The target is the flagellar protein FliT from Halomonadaceae.

Target sequence: MTQEQVLDAYESLRERSNRMLEWARLEDWDSLVNEESRYVIEVERLSKLDPGLSLDVTQQERKAELLEQILEQDMEIRQRLVERRDALSELIGVSQRKRDLNRAYRPLGKVSHLPKGRT

Starting nanobody (VHH), numbered sequentially along the chain: EVQLVESGGGLVQPGGSLTLSCAASGSNFRLYNMAWYRQAPGKKRELVAGINSDGKPGYMDSVKGRFTISRDNAKNSVYLQMNSLRAEDTAVYYCAAKLEIEGGGYNYWGQGTLVTVSS

This is the structural model for those sequences.
């Protein structure tokens, strides 16, 4: 891949992470779950990019900026997913432990039965 | 249990503005998370903006800074102020709702209102 293609891949990942963040903020859990598998695939693709590509200083700064945004967004997405899981686990009477967060980018309702009407 | 009716769509020039309204009927409007989705011809429906029952708004990157969502619980209404409209904003806009305590996605939908941005 070229240096331009690497930066485009980071930008695409940032855009995907931002969509996931807004879905998490607006509690559109179905959209979030549907996007999670694509996010994991994109992260894996980026991890395989040739580390021998030379990025100039400006390109390295742009990459670092994109990574910082992605990591901040991922931290908030993860926090909201954990909070969702903790609320559901308390309803069921199960002490919350970080349930495999990659599966729970899954609605916890698909893993267990959730009572309707919980406030 | 909530019925949604959108209004305010129309034809506007690039750079113009429109306000979409969504009137909700039924009880307990203040307990709903509300959102606007849009669907352009040949594309899947996508989230545009939302506003949760607690009044916190969220926006997709494509509209951030141009669109403003608000709600008026006394009037059972949600509004989308759209500024700096672009051709790519052309779509049918749908008002959607989910009761905040329910899992899954948005499950109440209006019939849609057409926004056309054309010179």
């Amino acid at each position: 891949m070229t240096q331009e293609q690497v930066l485009d891949a980071y930008e695409s990942l940032r855009e995907r992470s931002n969509r996931m963040l807004e879905w998490a903020r607006l509690e559109d859990w179905d959209s979030l779950v549907n996007e999670e598998s694509r996010y994991v695939i994109e992260v894996e693709r980026l991890s395989k990019l040739d580390p021998g590509l030379s990025l100039d200083v400006t390109q390295q700064e742009r990459k670092a900026e994109l990574l910082e945004q992605i990591l901040e967004q991922d931290m908030e997405i993860r926090q909201r997913l954990v909070e969702r899981r903790d609320a559901l686990s308390e309803l069921i009477g199960v002490s919350q432990r970080k349930r495999d967060l990659n599966r729970a980018y899954r609605p916890l309702g698909k893993v267990s039965h959730l009572p309707k009407g919980r406030t | 249990e909530v019925q949604l009716v959108e209004s305010g769509g129309g034809l506007v020039q690039p750079g113009g503005s429109l306000t979409l309204s969504c009137a909700a009927s039924g009880s307990n409007f203040r307990l709903y998370n509300m959102a606007w989705y849009r669907q352009a011809p040949g594309k899947k429906r996508e989230l545009v903006a939302g506003i949760n029952s607690d009044g916190k708004p969220g926006y997709m990157d494509s509209v951030k800074g141009r669109f403003t969502i608000s709600r008026d619980n006394a009037k059972n209404s949600v509004y989308l102020q759209m500024n700096s409209l672009r051709a790519e904003d052309t779509a049918v806009y749908y008002c959607a709702a989910k009761l905040e305590i329910e899992g899954g996605g948005y499950n109440y939908w209006g019939q849609g209102t057409l926004v056309t941005v054309s010179s």

Every structure here is computed, and all binding outcomes are inferred from these models without any measurement.

## Design 1: CDR1 and CDR3

The nanobody carrying p.Asn33Met + p.Gly104Tyr ranks worse than the starting sequence, which remains the incumbent. Neither molecule is placed on FliT with confidence, so contacts cannot explain the difference. The mutations remove a polar amide from CDR1 and put an aromatic ring at a flexible point in CDR3, and their effects cannot be separated.

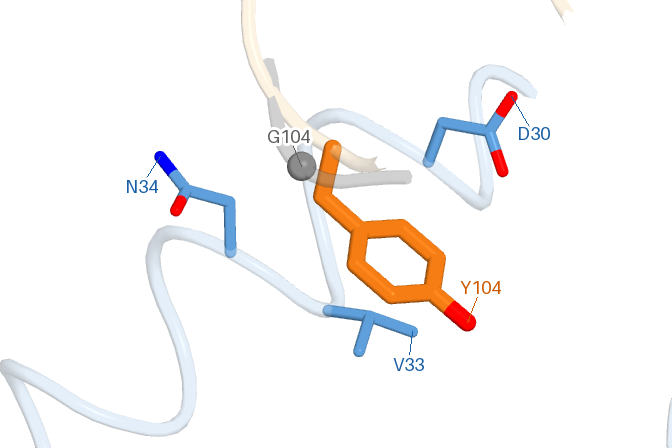
Binder p.Gly104Tyr with target Asp30, Val33 and Asn34, the old binder overlaid on the new pose (old side chain gray, new orange, target residues blue). In every panel, a dashed line is a polar contact in that particular model; a bond that most other predictions lack is treated as absent in the text.

## Design 2: CDR2 and CDR3

With p.Asn52Thr + p.Ile101Tyr, predicted affinity is essentially unchanged, and neither mutation is kept. In this model, binder Thr52 lies at the edge of target Arg25 and Leu26, while binder Tyr101 hydrogen-bonds to target Glu27 and Arg84. Those bonds use the backbone of residue 101, so they give no evidence that an aromatic ring is useful there.

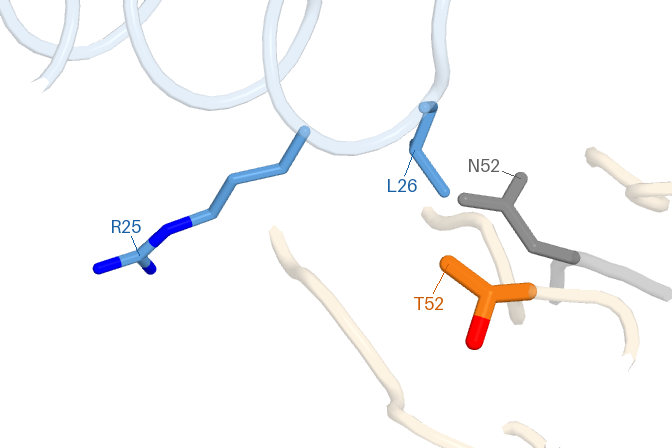
Binder p.Asn52Thr with target Arg25 and Leu26.

## Design 3: position 58

The CDR2 mutation p.Gly58Leu gives a poorer predicted binder, and the starting sequence is retained. Leucine adds a branched hydrophobic side chain and narrows the backbone conformations available. Either change could be unfavorable, but without a reliable binding geometry for either molecule the cause stays open.

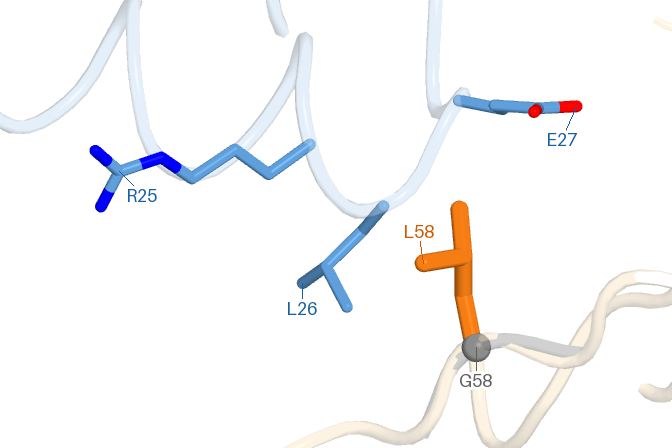
Binder p.Gly58Leu with target Arg25, Leu26 and Glu27, the old binder overlaid on the new pose.

## Design 4: positions 58 and 59

Predicted affinity falls with p.Gly58Glu + p.Tyr59Ile, and the pair is dropped. It introduces a negative charge into CDR2 and replaces the adjacent aromatic residue with a β-branched one. The complex is again too uncertain to tie the loss to a contact or to either mutation.

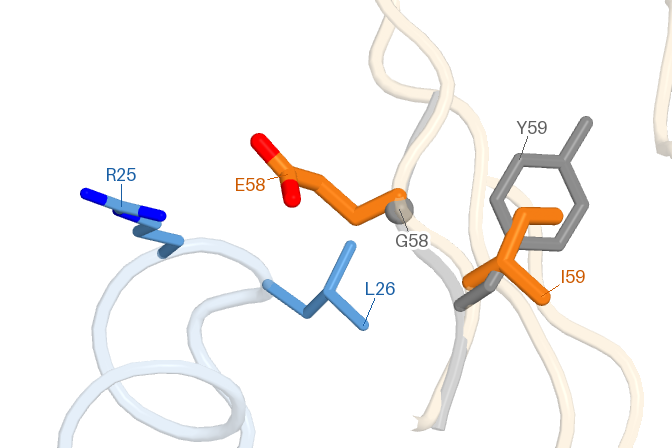
Binder p.Gly58Glu + p.Tyr59Ile with target Arg25 and Leu26, the old binder overlaid on the new pose.

## Design 5: position 102

The p.Glu102Ala design ranks about level with the incumbent and is not adopted. Removing this CDR3 carboxylate leaves the nanobody's placement unresolved, which suggests that the charge at 102 is not by itself what limits the starting sequence.

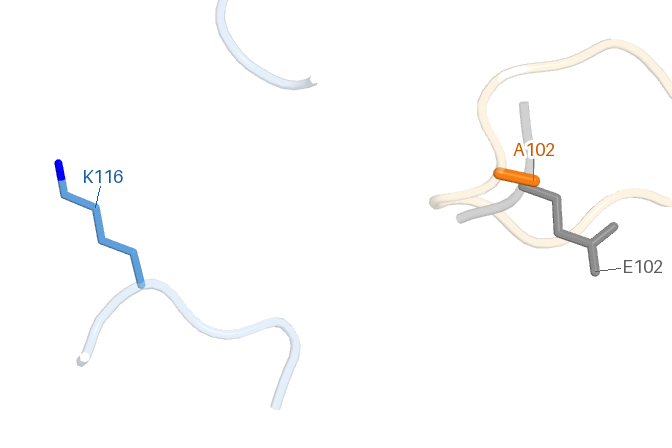
Binder p.Glu102Ala with target Lys116.

## Design 6: positions 100 and 103

The combination p.Glu100Ser + p.Gly103Pro ranks better and becomes the incumbent. The nanobody now has a defined position on FliT, although the new residues make only marginal contact: Ser100 with target Glu27, and Pro103 with target Trp29, Arg84 and Leu88. Replacing glutamate may relieve charge repulsion near target Glu27, and proline may restrict CDR3 to a suitable shape. This comparison cannot apportion the gain between them.

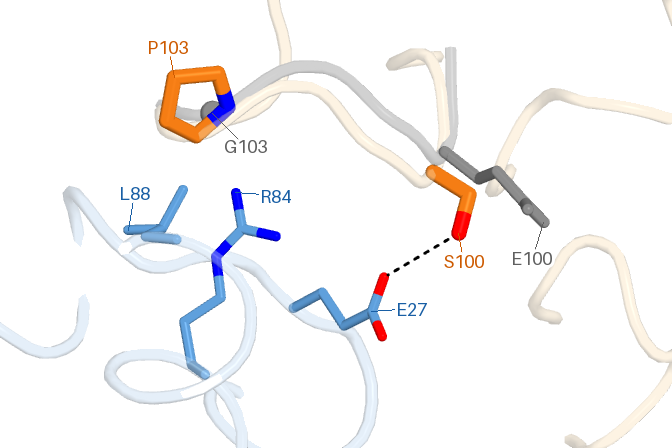
Binder p.Glu100Ser + p.Gly103Pro with target Glu27, Arg84 and Leu88.

## Design 7: position 58

Predicted affinity is far lower with p.Gly58Tyr, so design 6 stands. In the incumbent, binder Gly58 just grazes target Glu22 and Leu26, whereas the tyrosine variant has no dependable placement. A plausible reading is that this part of CDR2 approaches the target helix too closely to accommodate a ring easily.

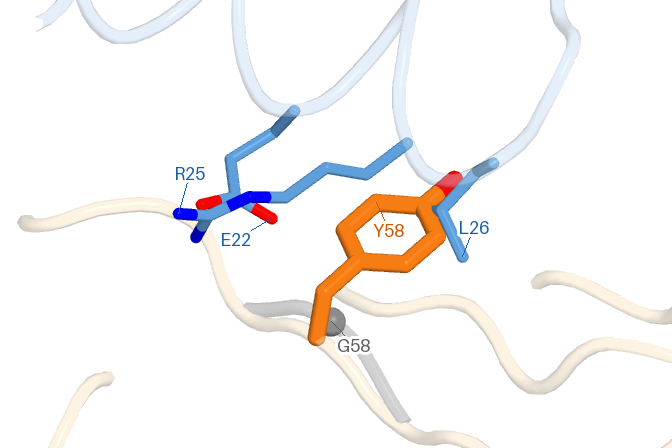
Binder p.Gly58Tyr with target Glu22, Arg25 and Leu26, the variant overlaid on the earlier pose.

## Design 8: position 103

Introducing p.Pro103Ser makes little difference to predicted affinity, and proline is retained. Serine keeps the slight contacts with target Arg84 and Leu88 but not Trp29, and binder Lys98 loses its hydrogen bond to the backbone of target Glu27. The proline ring thus appears dispensable in this background. The gain in design 6 may owe more to the change at 100, or simply to replacing glycine at 103.

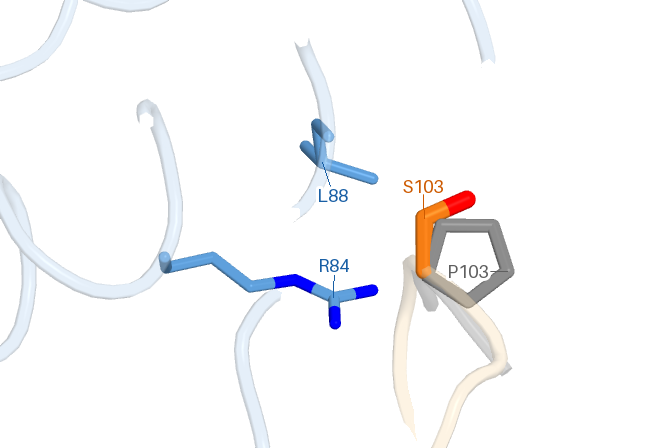
Binder p.Pro103Ser with target Arg84 and Leu88.

## Design 9: positions 98 and 104

The p.Lys98Phe + p.Gly104Ala design is a much poorer predicted binder and is discarded. In the incumbent, Lys98 hydrogen-bonds to the backbone of target Glu27, and Gly104 lightly contacts target Glu27, Trp29 and Asp30. The variant cannot be positioned reliably. Phenylalanine has no side-chain donor for that bond, and alanine could crowd the loop, so either mutation may contribute.

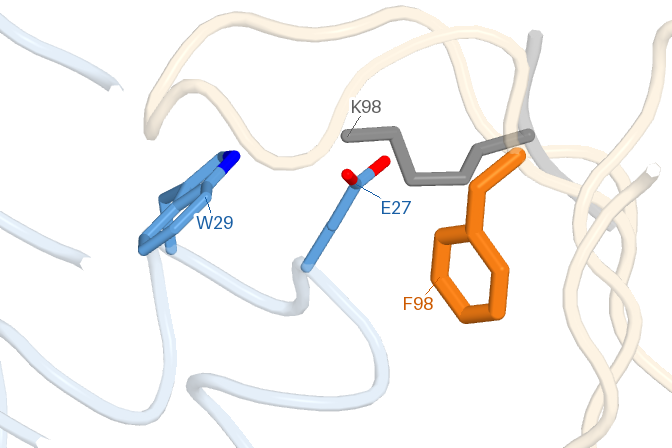
Binder p.Lys98Phe with target Glu27 and Trp29, the variant overlaid on the earlier pose.

## Design 10: CDR2 and CDR3

Predicted affinity rises sharply with p.Gly58Trp + p.Ile101Gly, and both mutations pass into the new incumbent. Binder Ile101 has no consistent contact with FliT, whereas Gly101 hydrogen-bonds through its backbone to target Glu27. Nearby, binder Lys98 now rests against Glu27, and binder Gly104 forms a main-chain hydrogen bond with the backbone of target Trp29. Glycine may let CDR3 settle closer to this target loop.

The changes in CDR2 are mixed. Trp58 lies against target Arg25 and Leu26, but binder Asn52 loses its packing against Leu26, and binder Tyr59 its backbone hydrogen bond to target Glu22. This design alone does not show which mutation supplies the gain.

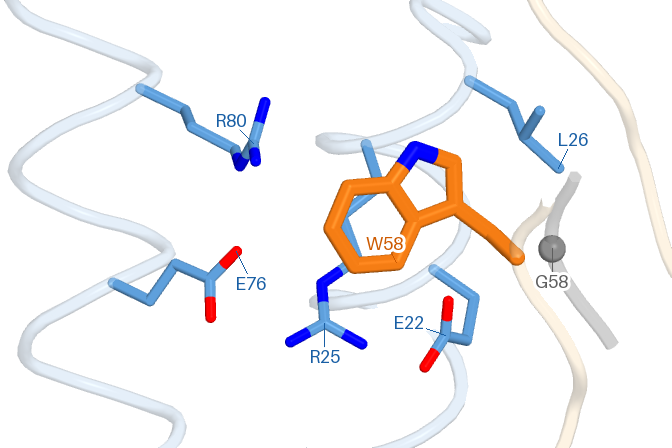
Binder p.Gly58Trp with target Glu22, Arg25, Leu26, Glu76 and Arg80.

## Design 11: positions 58 and 106

The pair p.Trp58Ala + p.Tyr106Phe ranks worse than design 10 and is not kept. Ala58 contacts target Glu22 and Leu26, where tryptophan covers Arg25 and Leu26. Phe106 preserves the packing against target Leu26 and Asp28 but lacks the hydroxyl that bonds to the Leu26 backbone.

Binder Asn33 gains a hydrogen bond to that backbone, while binder Asn52 loses its bond to the target Arg25 backbone and binder Leu47 its contact with target Glu22. The missing hydroxyl is a reasonable suspect, though its effect is not isolated.

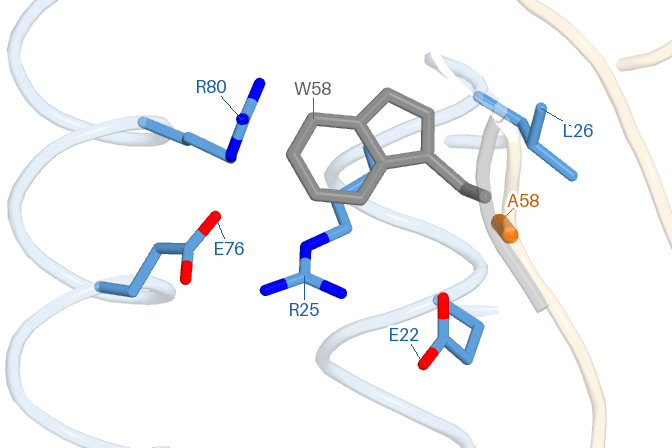
Binder p.Trp58Ala with target Glu22, Arg25, Leu26, Glu76 and Arg80.

## Design 12: positions 50 and 101

With p.Gly50Ala + p.Gly101Arg, predicted affinity falls steeply, leaving the incumbent in place. Binder Gly50 skims target Leu26 and binder Gly101 bonds to target Glu27, but replacing both leaves no well-defined complex. Although arginine might seem a natural partner for glutamate, the existing bond uses the binder's backbone and may depend on glycine's flexibility. The added methyl at 50 could also obstruct the approach to Leu26.

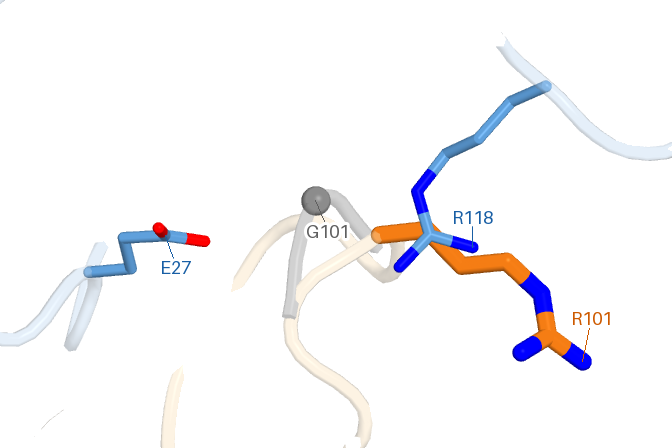
Binder p.Gly101Arg with target Glu27 and Arg118, the variant overlaid on the earlier pose.

## Design 13: positions 50 and 59

The CDR2 pair p.Gly50Gln + p.Tyr59Glu ranks far worse and is set aside. The original residues only brush target Leu26 and Glu22, respectively, yet the variant loses a credible binding geometry. Glutamine may be too large for position 50, and glutamate at 59 may repel target Glu22. Both Gly50 replacements accompany large losses, but each comes with a second mutation.

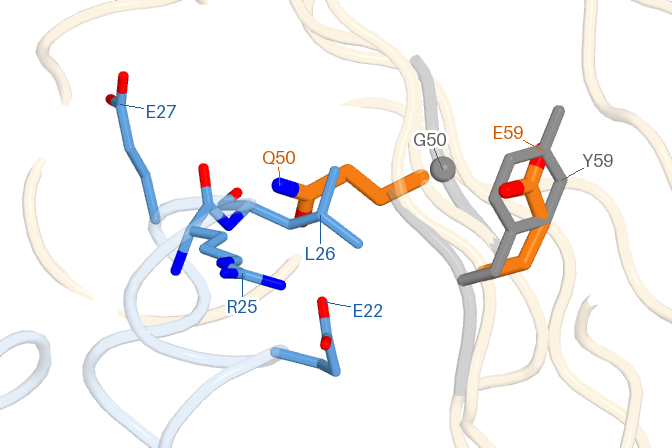
Binder p.Gly50Gln + p.Tyr59Glu with target Glu22, Arg25, Leu26 and Glu27, the variant overlaid on the earlier pose.

## Design 14: position 98

On its own, p.Lys98Phe yields a far poorer predicted binder, so lysine stays. Binder Lys98 lies along target Glu27 and hydrogen-bonds to its backbone; with phenylalanine, the placement of the whole nanobody becomes uncertain. Here the loss belongs to a single mutation. A flexible, positively charged donor probably suits this acidic target loop much better than a rigid, nonpolar ring.

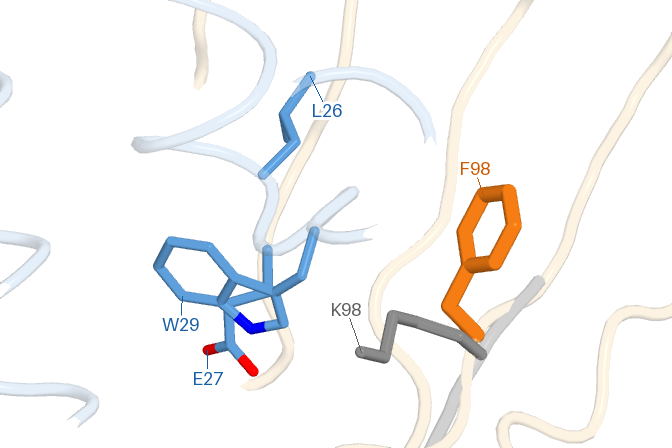
Binder p.Lys98Phe with target Leu26, Glu27 and Trp29, the variant overlaid on the earlier pose.

## Design 15: positions 99 and 106

Predicted affinity is much lower for p.Leu99Gly + p.Tyr106Asp, and design 10 remains the incumbent. Binder Tyr106 contacts target Leu26 and Asp28 and bonds to the Leu26 backbone, whereas the variant has no trustworthy pose. Aspartate removes the ring and would put a negative charge near Asp28. Binder Leu99 makes no persistent target contact, but glycine there could loosen CDR3.

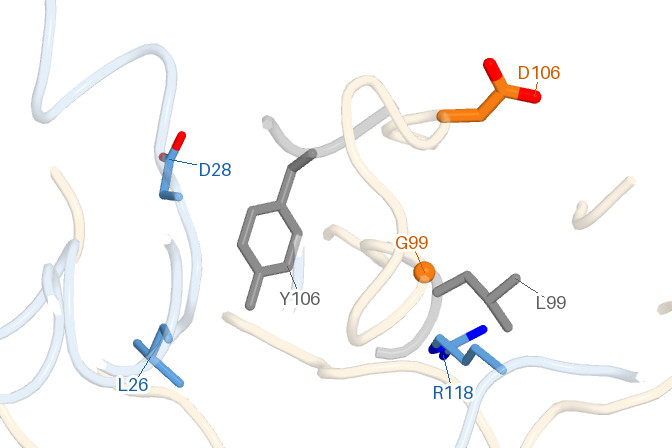
Binder p.Leu99Gly + p.Tyr106Asp with target Leu26, Asp28 and Arg118, the variant overlaid on the earlier pose.

## Design 16: position 58

The reversion p.Trp58Gly is a better predicted binder and takes over as the incumbent. Tryptophan's packing against target Arg25 and Leu26 gives way to glancing contacts with Glu22 and Leu26. Binder Asn52 regains its packing against Leu26, and framework residues Tyr37 and Met60 now meet target Asp28 and Trp23, respectively. In exchange, binder Leu47 leaves target Glu22 and Leu26, and binder Asp61 loses a salt bridge to target Arg14.

Removing the bulky ring apparently lets the surrounding surface seat more favorably. This sequence also differs from design 6 only by p.Ile101Gly, which identifies Gly101 as the source of the gain over that design.

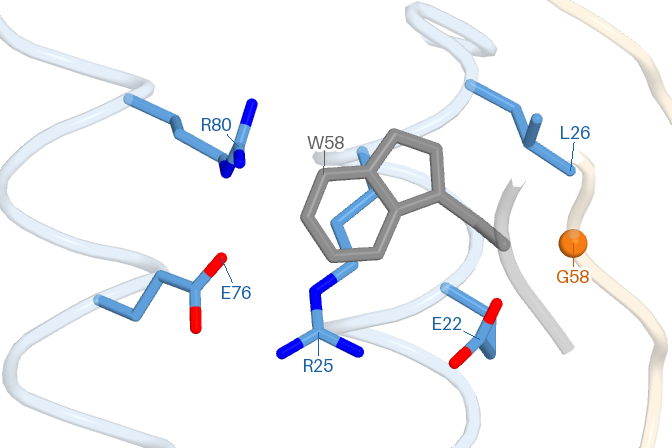
Binder p.Trp58Gly with target Glu22, Arg25, Leu26, Glu76 and Arg80.

## Design 17: position 52

The p.Asn52Ser design ranks far worse than design 16 and is not carried forward. Binder Asn52 hydrogen-bonds to the backbone of target Arg25 and packs against Leu26, while the shorter serine scarcely reaches either. Binder Tyr37 and Met60 also lose their packing, and binder Lys98 its salt bridge to target Glu27.

New contacts, from binder Asn33 and Leu47 to target Leu26 and from the binder Tyr59 backbone to target Asn18, do not compensate. The amide's reach seems to help hold this interface in register.

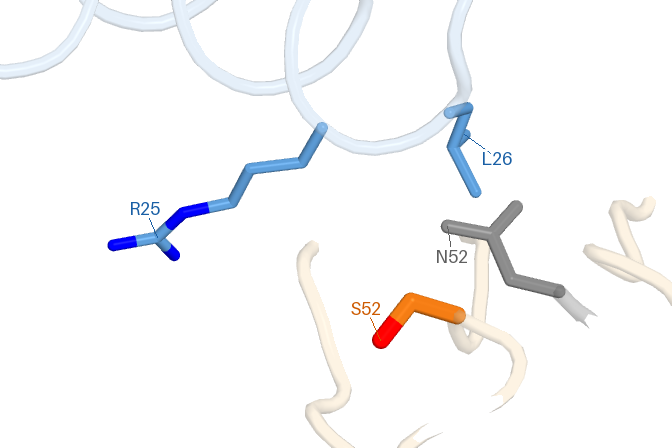
Binder p.Asn52Ser with target Arg25 and Leu26.

## Design 18: positions 101 and 102

Under p.Gly101Ser + p.Glu102Asp, predicted affinity falls, and the incumbent is unchanged. Ser101 loses glycine's backbone hydrogen bond to target Glu27. Asp102 keeps a faint contact with Glu27 but not with target Trp29, and binder Leu47 gains packing against target Leu26. The result fits a preference for glycine at 101, although the shorter acid at 102 may contribute.

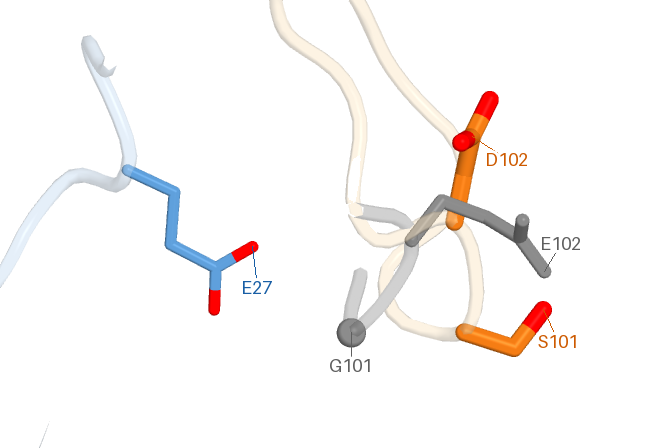
Binder p.Gly101Ser + p.Glu102Asp with target Glu27.

## Overall ranking and interface preferences

Design 16 ranks best overall. It carries p.Glu100Ser + p.Ile101Gly + p.Gly103Pro relative to the starting nanobody and is a far better predicted binder, with an interface modelled at moderate confidence.

Final sequence: EVQLVESGGGLVQPGGSLTLSCAASGSNFRLYNMAWYRQAPGKKRELVAGINSDGKPGYMDSVKGRFTISRDNAKNSVYLQMNSLRAEDTAVYYCAAKLSGEPGGYNYWGQGTLVTVSS

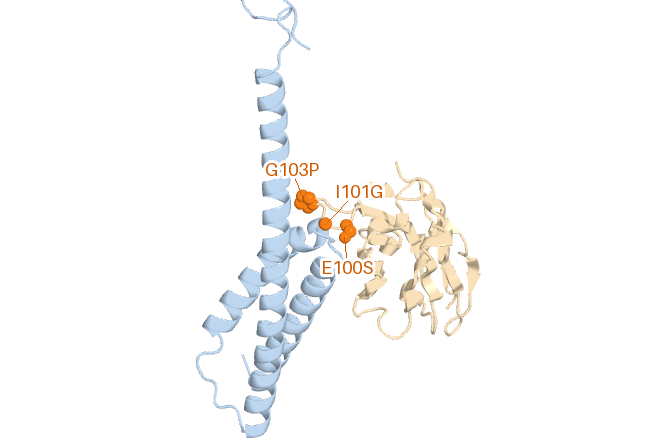
The whole final complex, with FliT pale blue, the nanobody pale orange and side chains that differ from the start as orange spheres.

The predictions favor a binder that grips target Arg25 to Asp28, where a helix ends in an acidic loop. Target Glu27 receives a salt bridge from binder Lys98 and hydrogen bonds from binder Asn33 and the Gly101 backbone. Binder Asn52 and Tyr106 bond to the backbones of target Arg25 and Leu26, respectively. Binder Tyr37 and Tyr106 lie against target Asp28, with Tyr37 adding a hydrogen bond.

Around this center, framework Leu47 and Met60 cover target Trp23, Met60 also meets target Arg19, and binder Asp61 bonds to target Asn18. Binder Pro103 rests on target Ala87, Leu88 and Leu91 and bonds through its backbone to Arg84, although serine ranks similarly in an earlier background.

In the binder, the clearest predicted preferences are for a positively charged lysine at 98, an asparagine amide at 52, and glycine at 58 and 101. Paired mutations give more tentative support to glycine at 50 and 104, a small neutral residue at 100, and tyrosine at 59 and 106. The predictions disfavor bulk at 58, a nonpolar ring at 98, shortening residue 52 to serine and, less certainly, added negative charge facing the target's acidic residues.